Scientist: A tryptophan sits among the loops and helices of this site on our target, a nuclear transport factor 2 family protein from Alphaproteobacteria. The binder is an antibody Fv.

The target: MSNTDPLPALTTLLRNSLGDLLDPADSFPEMCAEDVVFEAPYAPAGSNFLKGRTAVADYLPVVREHYDIQELVETALYRTTDPEVVILEFETRNSTGRKTGLPYDQRYINVIRVRNGKIVDYRDYWNPVVALSAVGGTDGMPDAVKGRTA

The starting design: VH: QVQLQQSGPRLVRPSQTLSLTCAISGDSVSKNGRTLSWIRQSPSRGLEWLGRTTYLFLWIDDYAVSVKSRITVNPDTSRNQFTLQLNSVTPEDTALYYCARRMSTPGRDGYAFDYWGQGTLVTVSS VL: QSALTQPASVSGSPGQSITISCTGTSSDIGKNDYVSWYQQHPDKAPKVLLYEVSKRPSGVSSRFSGSKSGNTASLTISGLQAEDQADYHCSSFVYGTGYVFGGGTKLTVL

Predicted complex (target, then binder):
Amino acid sequence: MSNTDPLPALTTLLRNSLGDLLDPADSFPEMCAEDVVFEAPYAPAGSNFLKGRTAVADYLPVVREHYDIQELVETALYRTTDPEVVILEFETRNSTGRKTGLPYDQRYINVIRVRNGKIVDYRDYWNPVVALSAVGGTDGMPDAVKGRTA
Amino acid sequence: QVQLQQSGPRLVRPSQTLSLTCAISGDSVSKNGRTLSWIRQSPSRGLEWLGRTTYLFLWIDDYAVSVKSRITVNPDTSRNQFTLQLNSVTPEDTALYYCARRMSTPGRDGYAFDYWGQGTLVTVSS
Amino acid sequence: QSALTQPASVSGSPGQSITISCTGTSSDIGKNDYVSWYQQHPDKAPKVLLYEVSKRPSGVSSRFSGSKSGNTASLTISGLQAEDQADYHCSSFVYGTGYVFGGGTKLTVL
């Protein structure tokens, strides 16, 4: 019934992009090691980290509440000199802020460390202005960013 | 044990700003996925959700249409509190005000409020 | 006006079962599983009884059950007890709108 994957687009993306690097998994939290460290380096306020699989699992349903992410499409995959580390570029398709219906056209870079079939570090780079704009939250930004009409 | 403790004035004059504070113990305002709301109750309108703030590596605010032009909900991470400011009040804003926390359920989202403040009756009159 | 319609009052005798209705639209009740129910005793904050239509938080008696049919959600209290005398509120979370509440139902235990 409902082992509900809160973010199926990410699960599909990572299965396809990382392939045999990952053990089989039905969701992003299951792809993660129990002690995974997830970071959002450009988060504008508060803690930039989620520590542990449980924190990741708690985070994703709230993302789904605010963002209707229909599809994530790989744009590049880079192998690094560290065989555990890959860099993945991807972007949203057909996605919106759930409250507003406004487009959510985000481009991501993720730096991912995989060890023994599990993600142990996940660094998630995204544009906070794009994220805020999709949910109608740019009111505190300069007029040049948010336009001229209230 | 999670507790929400409210404070703020109980009498506000028309046209002024109503300000209330909700202090949280046993939990953190800036935990990812944490959603904190203000809800008021009056005999004429019953329970009425006013707005919330959510932390998802950035602060996302959502406000009810009826008060959107006058409301601000602000976190204060240094004091582990969040506040309600409601501008330009009228006697129709007289109500019992509650802060509340959205319940967490791993892997699924419960859109209900599991912890509530004690309530603050605010009267708006000259 | 409340977005969700509840009866203003209901009554029952100890040991009976009673049902409180909460009627809305397709978008707030019919196609929406984010329906919650709260109990509120005089001078107290509301207490969640049910979420996601029928799920009980830890510590809530199994005498409280919930269901939904069409655009109407229902709270059923079985084995009615004097302590169940309270106000009961339904709510729904609706994407784009936020939370909407019913007008509340006063339950009297006779």

Colleague: Every structure here is computed, and each swap's effect is inferred from a prediction of the interface, with nothing measured. Numbering is sequential along each chain. H: and L: mark the binder's heavy and light chains, and unprefixed residues are the target's.

That tryptophan, Trp126, meets H:Phe57 and H:Leu58 of CDR-H2, while Glu65 forms salt bridges with H:Arg52 and H:Arg102. Each mutant is built on, and compared with, the best design so far: the template.

Scientist: Is binding better after H:Y111F, or not?

Colleague: Better, the prediction says, so this becomes the template. Both rings rest against Glu65 from CDR-H3, suggesting that the hydroxyl is dispensable. Elsewhere, H:Gly107 gains a backbone hydrogen bond with Ala57, and H:Asp62 stops packing against Lys99.

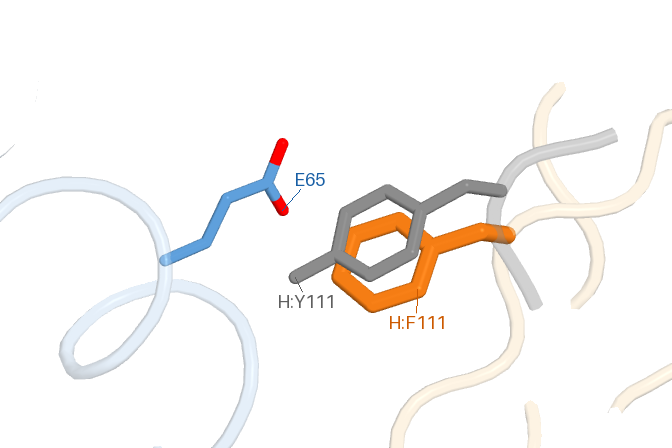
H:Y111F beside Glu65, with the old side chain gray, the new one orange and the target blue. These views use one predicted model apiece and draw its polar contacts as dashes; the text follows the consensus of the predictions, so the two can differ.

Scientist: If H:L56H goes in, is the complex more or less stable?

Colleague: Far less stable, as modelled, and the template stays. This CDR-H2 leucine nestles against Tyr59, Val62, Val63 and His66 on a target helix. Polar histidine probably suits that largely hydrophobic patch poorly, but the mutant cannot be placed reliably, so its contacts are unknown.

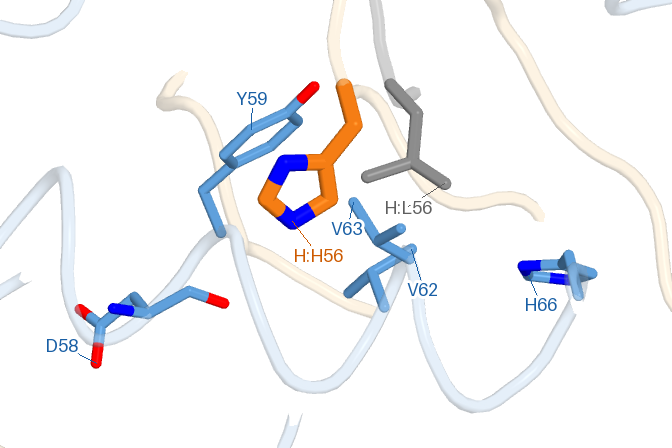
H:L56H with Asp58, Tyr59, Val62, Val63 and His66.

Scientist: Tell me whether H:L36W + L:T97V affects binding.

Colleague: It seems to: predicted binding improves, and both swaps join the template. Neither position, in CDR-H1 and CDR-L3 respectively, holds a consistent target contact before or after. The contacts don't explain the gain, and neither swap can be credited alone.

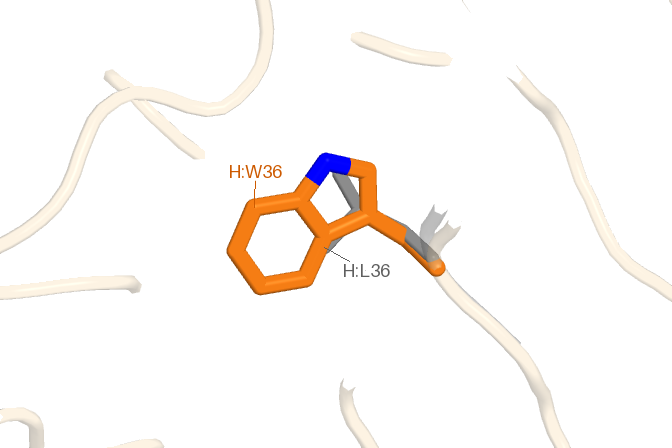
H:L36W, with no target residue near enough to draw.

Scientist: Does H:S104F weaken or strengthen the association?

Colleague: Neither, by the prediction, so serine stays. In CDR-H3 it only grazes Asp58, whereas phenylalanine lies against it. A nonpolar ring presumably gains little from meeting a carboxylate.

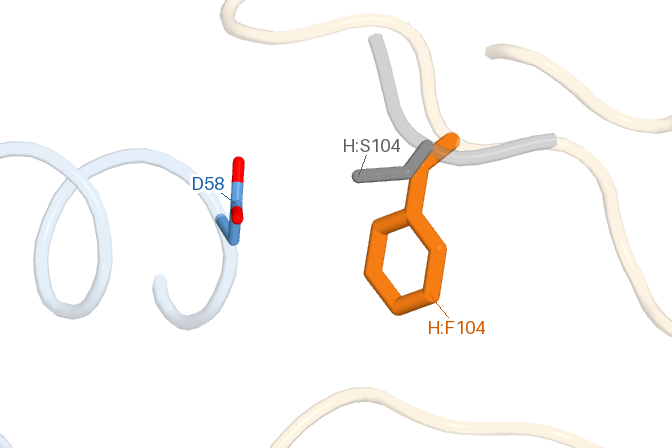
H:S104F beside Asp58.

Scientist: Classify the effect of H:N32Y on affinity: enhancing, neutral or detrimental?

Colleague: Strongly detrimental to computed affinity, so it is dropped. The CDR-H1 asparagine touches Leu50 and Tyr59. Tyrosine keeps both and adds Ala55, while H:Leu56 reaches Tyr67 and L:Phe93 leaves Glu65. The larger ring may shift how the antibody sits, though these contacts hardly account for so large a loss.

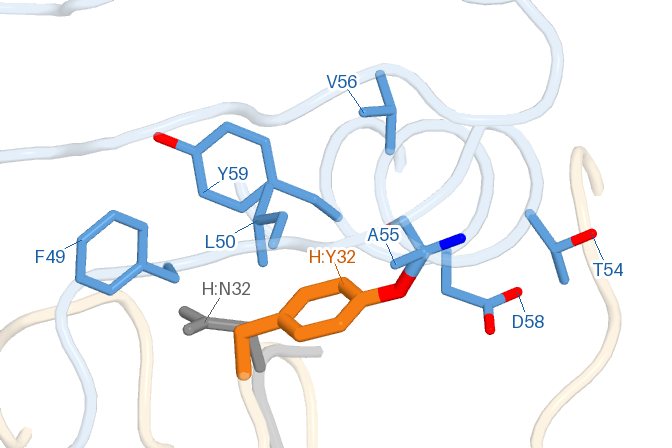
H:N32Y among target residues including Leu50, Ala55 and Tyr59.

Scientist: Is binding better after H:L58W?

Colleague: No, it's predicted to be worse, and the template keeps leucine. That leucine meets Pro44, Trp126 and Leu132, and tryptophan adds Tyr67 and Ala131. Hydrogen bonds also appear from H:Phe57 to Ala45 and from H:Ser104 to Asp58. However, H:Tyr55 loses its packing against Ala45 and Gly46, and H:Asn32 leaves Tyr59. Making room for the indole may cost its neighbours more than it earns.

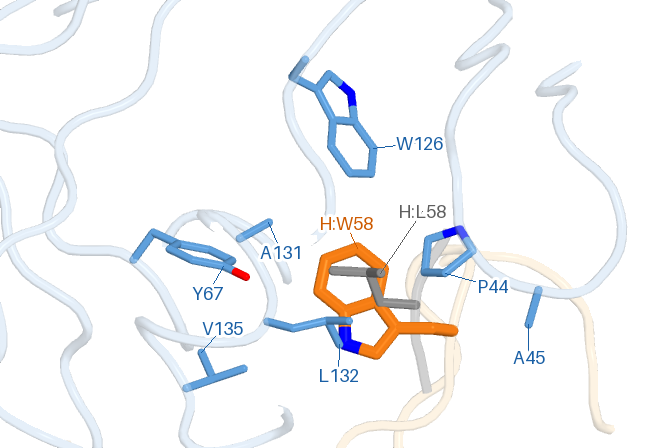
H:L58W with Pro44, Tyr67, Trp126, Ala131 and Leu132.

Scientist: With H:T53V, would the complex be more or less stable?

Colleague: About equally stable in the prediction, so the template is unchanged. Valine replaces a hydroxyl with a methyl, and although this position belongs to CDR-H2, neither residue steadily engages the target.

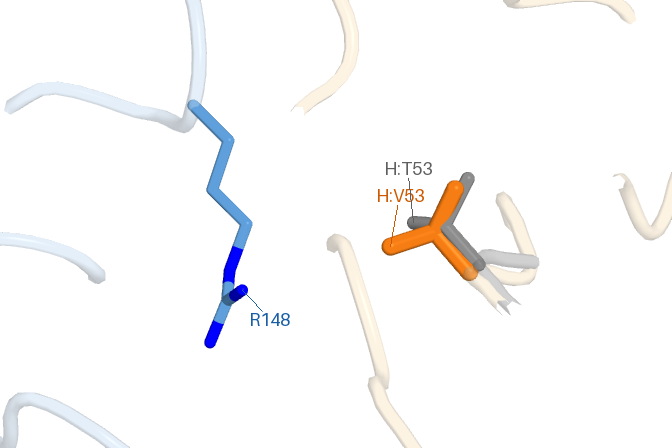
H:T53V with Arg148.

Scientist: Does H:L56S + H:D61W affect how the antibody binds?

Colleague: It doesn't appear to: modelled binding is about level, and neither swap is kept. Serine retains Tyr59 and Val62 but gives up Val63 and His66, and H:Asn32 loses Tyr59. Farther along CDR-H2, H:Asp61 only brushes Lys99, whereas tryptophan makes a backbone hydrogen bond to it and spreads across Asp139, Gly140 and Met141. A gain there could offset a loss at the helix, but no mutant separates the two.

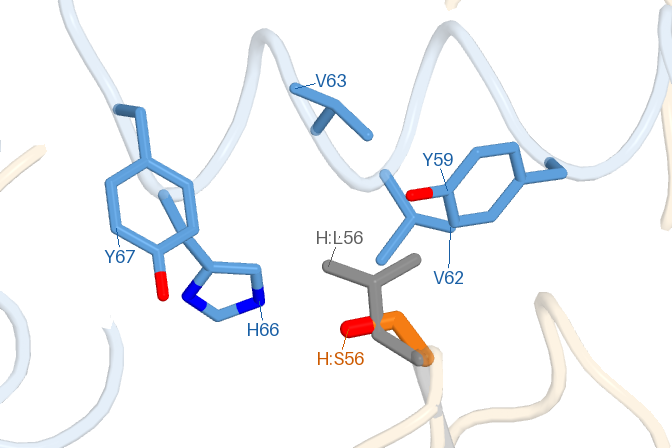
H:L56S with Tyr59, Val62, Val63, His66 and Tyr67.

Scientist: On the current template, does H:L56H weaken or strengthen the association?

Colleague: It is again predicted to weaken it greatly, and is set aside. Histidine holds Tyr59 and Val62 but loses leucine's contacts with Val63 and His66, while H:Asn32 slips off Tyr59. The serine mutant shares those losses, so either its partner swap compensates, or a bulky polar ring is harder to accommodate here than a small hydroxyl.

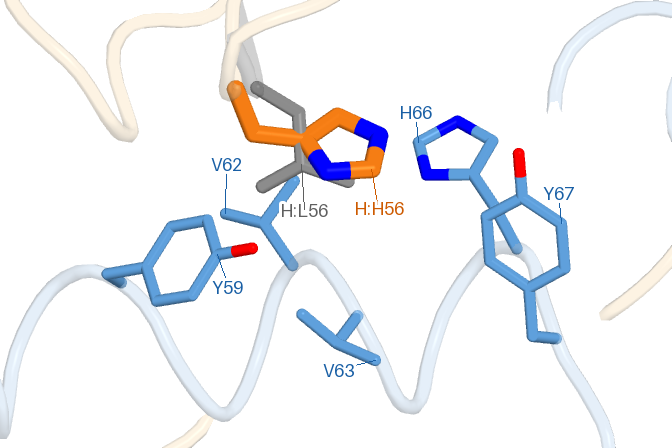
H:L56H with Tyr59, Val62, Val63, His66 and Tyr67.

Scientist: How would you classify H:L56I: enhancing, neutral or detrimental?

Colleague: Enhancing for predicted affinity, and it enters the template. Isoleucine keeps Tyr59, Val62 and Val63 while letting go of His66. It is as large as leucine and similarly hydrophobic, but branches closer to the backbone, so I infer a better match of shape to the helix.

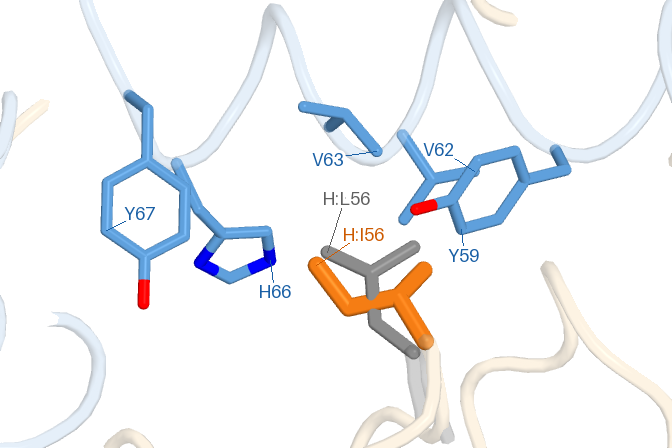
H:L56I with Tyr59, Val62, Val63, His66 and Tyr67.

Scientist: Is binding better after H:Y55L, or not?

Colleague: Better, yes, as computed, and the swap is carried forward. The CDR-H2 tyrosine hydrogen-bonds to the backbone of Ala45 and Ser47 and lies against Ala45 and Gly46. Leucine keeps only the packing with Ala45, but other residues step in. H:Asn32 bonds to the Ser47 backbone while leaving Tyr59, H:Phe57 makes a backbone-to-backbone bond with Ala45, and H:Trp59 touches Ala45. The smaller side chain may let this target loop settle against the binder.

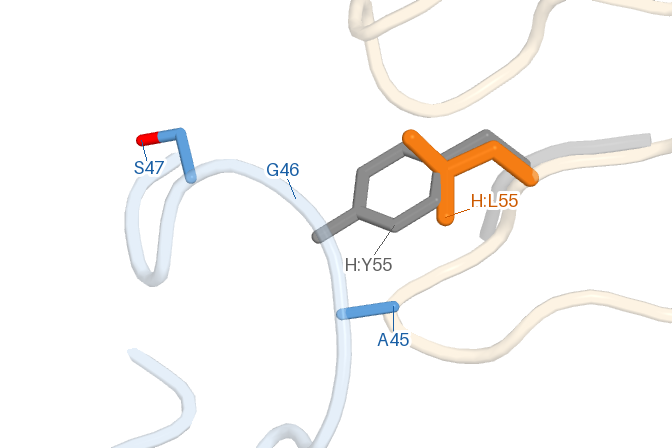
H:Y55L beside Ala45, Gly46 and Ser47.

Scientist: If H:L58F goes in, is the complex more or less stable?

Colleague: Its expected stability is about the same, so leucine remains. Like tryptophan, phenylalanine adds Tyr67 and Ala131 to leucine's contacts. Meanwhile H:Ile56 loses Tyr67, which it touches in this template, H:Phe57 loses Phe49, and H:Trp59 loses Ala45. Extra bulk again seems to come at the neighbours' expense.

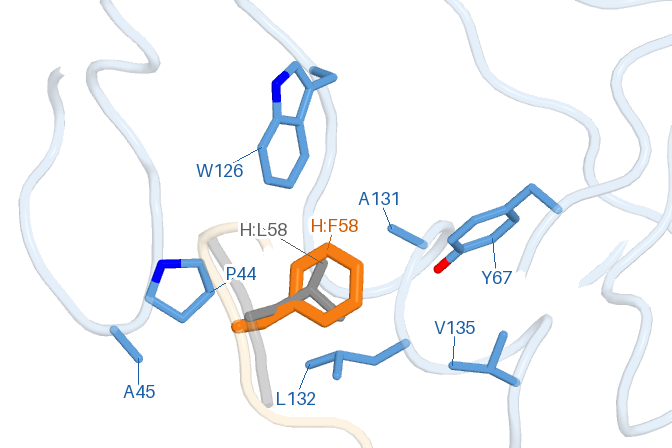
H:L58F with Pro44, Tyr67, Trp126, Ala131 and Leu132.

Scientist: Tell me whether L:E52M affects binding.

Colleague: It seems to: predicted binding weakens, and the template stands. The CDR-L2 glutamate touches Ser2, whereas methionine finds no lasting partner. In CDR-H3, H:Pro106 also loses Ala57, and H:Asp109 loses its salt bridge with Arg64. Glutamate may suit the target's polar amino terminus and help keep CDR-H3 in position.

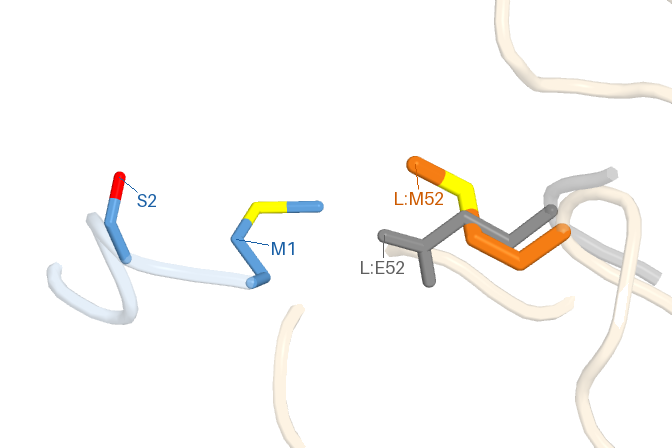
L:E52M near Met1 and Ser2.

Scientist: Does H:L55F + H:P106G weaken or strengthen the association?

Colleague: Weakens it, in the prediction, so neither is adopted. Phenylalanine touches Ala45 as leucine does, while glycine trades proline's packing against Ala57 for a backbone hydrogen bond to Asp58. H:Ile60 gains Tyr67, but the contacts with Ser47 and Ala45 that H:Asn32, H:Phe57 and H:Trp59 acquire with H:Y55L disappear. The ring may crowd that loop, or glycine may loosen CDR-H3; this mutant cannot tell us which.

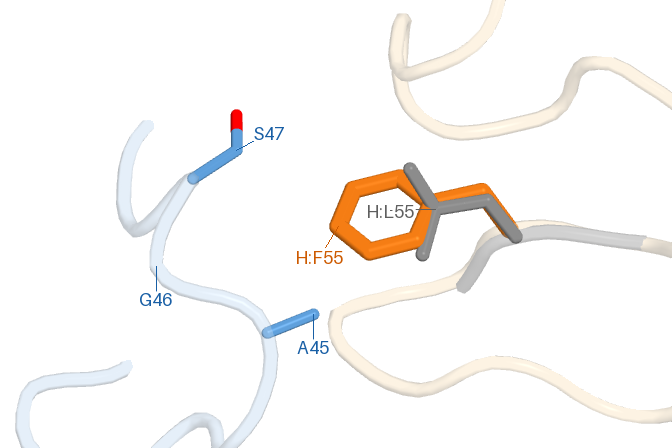
H:L55F beside Ala45, Gly46 and Ser47.

Scientist: Which design ranks highest overall?

Colleague: The one carrying H:L36W + H:Y55L + H:L56I + H:Y111F + L:T97V. It is predicted to bind far better than the start, with a confidently modelled interface.

Its sequence: VH: QVQLQQSGPRLVRPSQTLSLTCAISGDSVSKNGRTWSWIRQSPSRGLEWLGRTTLIFLWIDDYAVSVKSRITVNPDTSRNQFTLQLNSVTPEDTALYYCARRMSTPGRDGFAFDYWGQGTLVTVSS VL: QSALTQPASVSGSPGQSITISCTGTSSDIGKNDYVSWYQQHPDKAPKVLLYEVSKRPSGVSSRFSGSKSGNTASLTISGLQAEDQADYHCSSFVYGVGYVFGGGTKLTVL

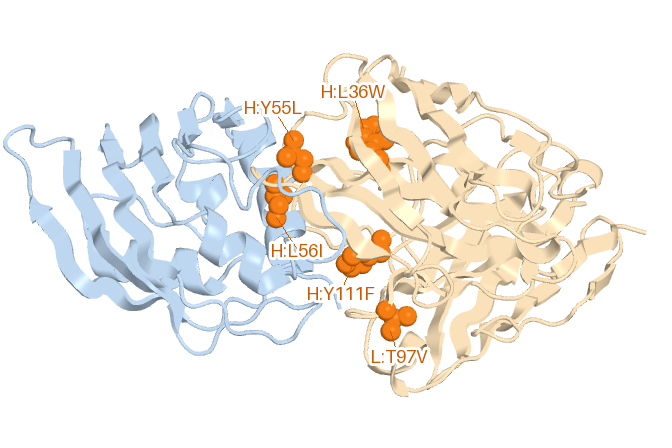
The whole final complex, with the target pale blue, the binder pale orange and side chains that differ from the start as orange spheres.

Scientist: So what does this target want from a binder?

Colleague: The predictions favor a hydrophobic CDR-H2 with closely fitted side chains: leucine at H:55 against Ala45, isoleucine at H:56 against the helix bearing Tyr59, Val62 and Val63, and leucine at H:58 against Trp126, where phenylalanine does about as well. Among them, H:Phe57 fills a broad pocket that includes Phe38, Leu50, Tyr59 and Trp126.

Around that core, H:Arg52 and H:Arg102 pair with Glu65, H:Asp62 with Lys99, and H:Asp109 with Arg64. No swap tests those residues or H:Phe57, so their importance rests on modelled contacts alone. The comparisons do favor phenylalanine at H:111, asparagine at H:32 and glutamate at L:52.

The predictions argue against histidine at H:56 and tyrosine at H:32 above all, and also against tryptophan at H:58 and methionine at L:52. A larger side chain that touches more of this target need not improve predicted binding, so check what its neighbours give up.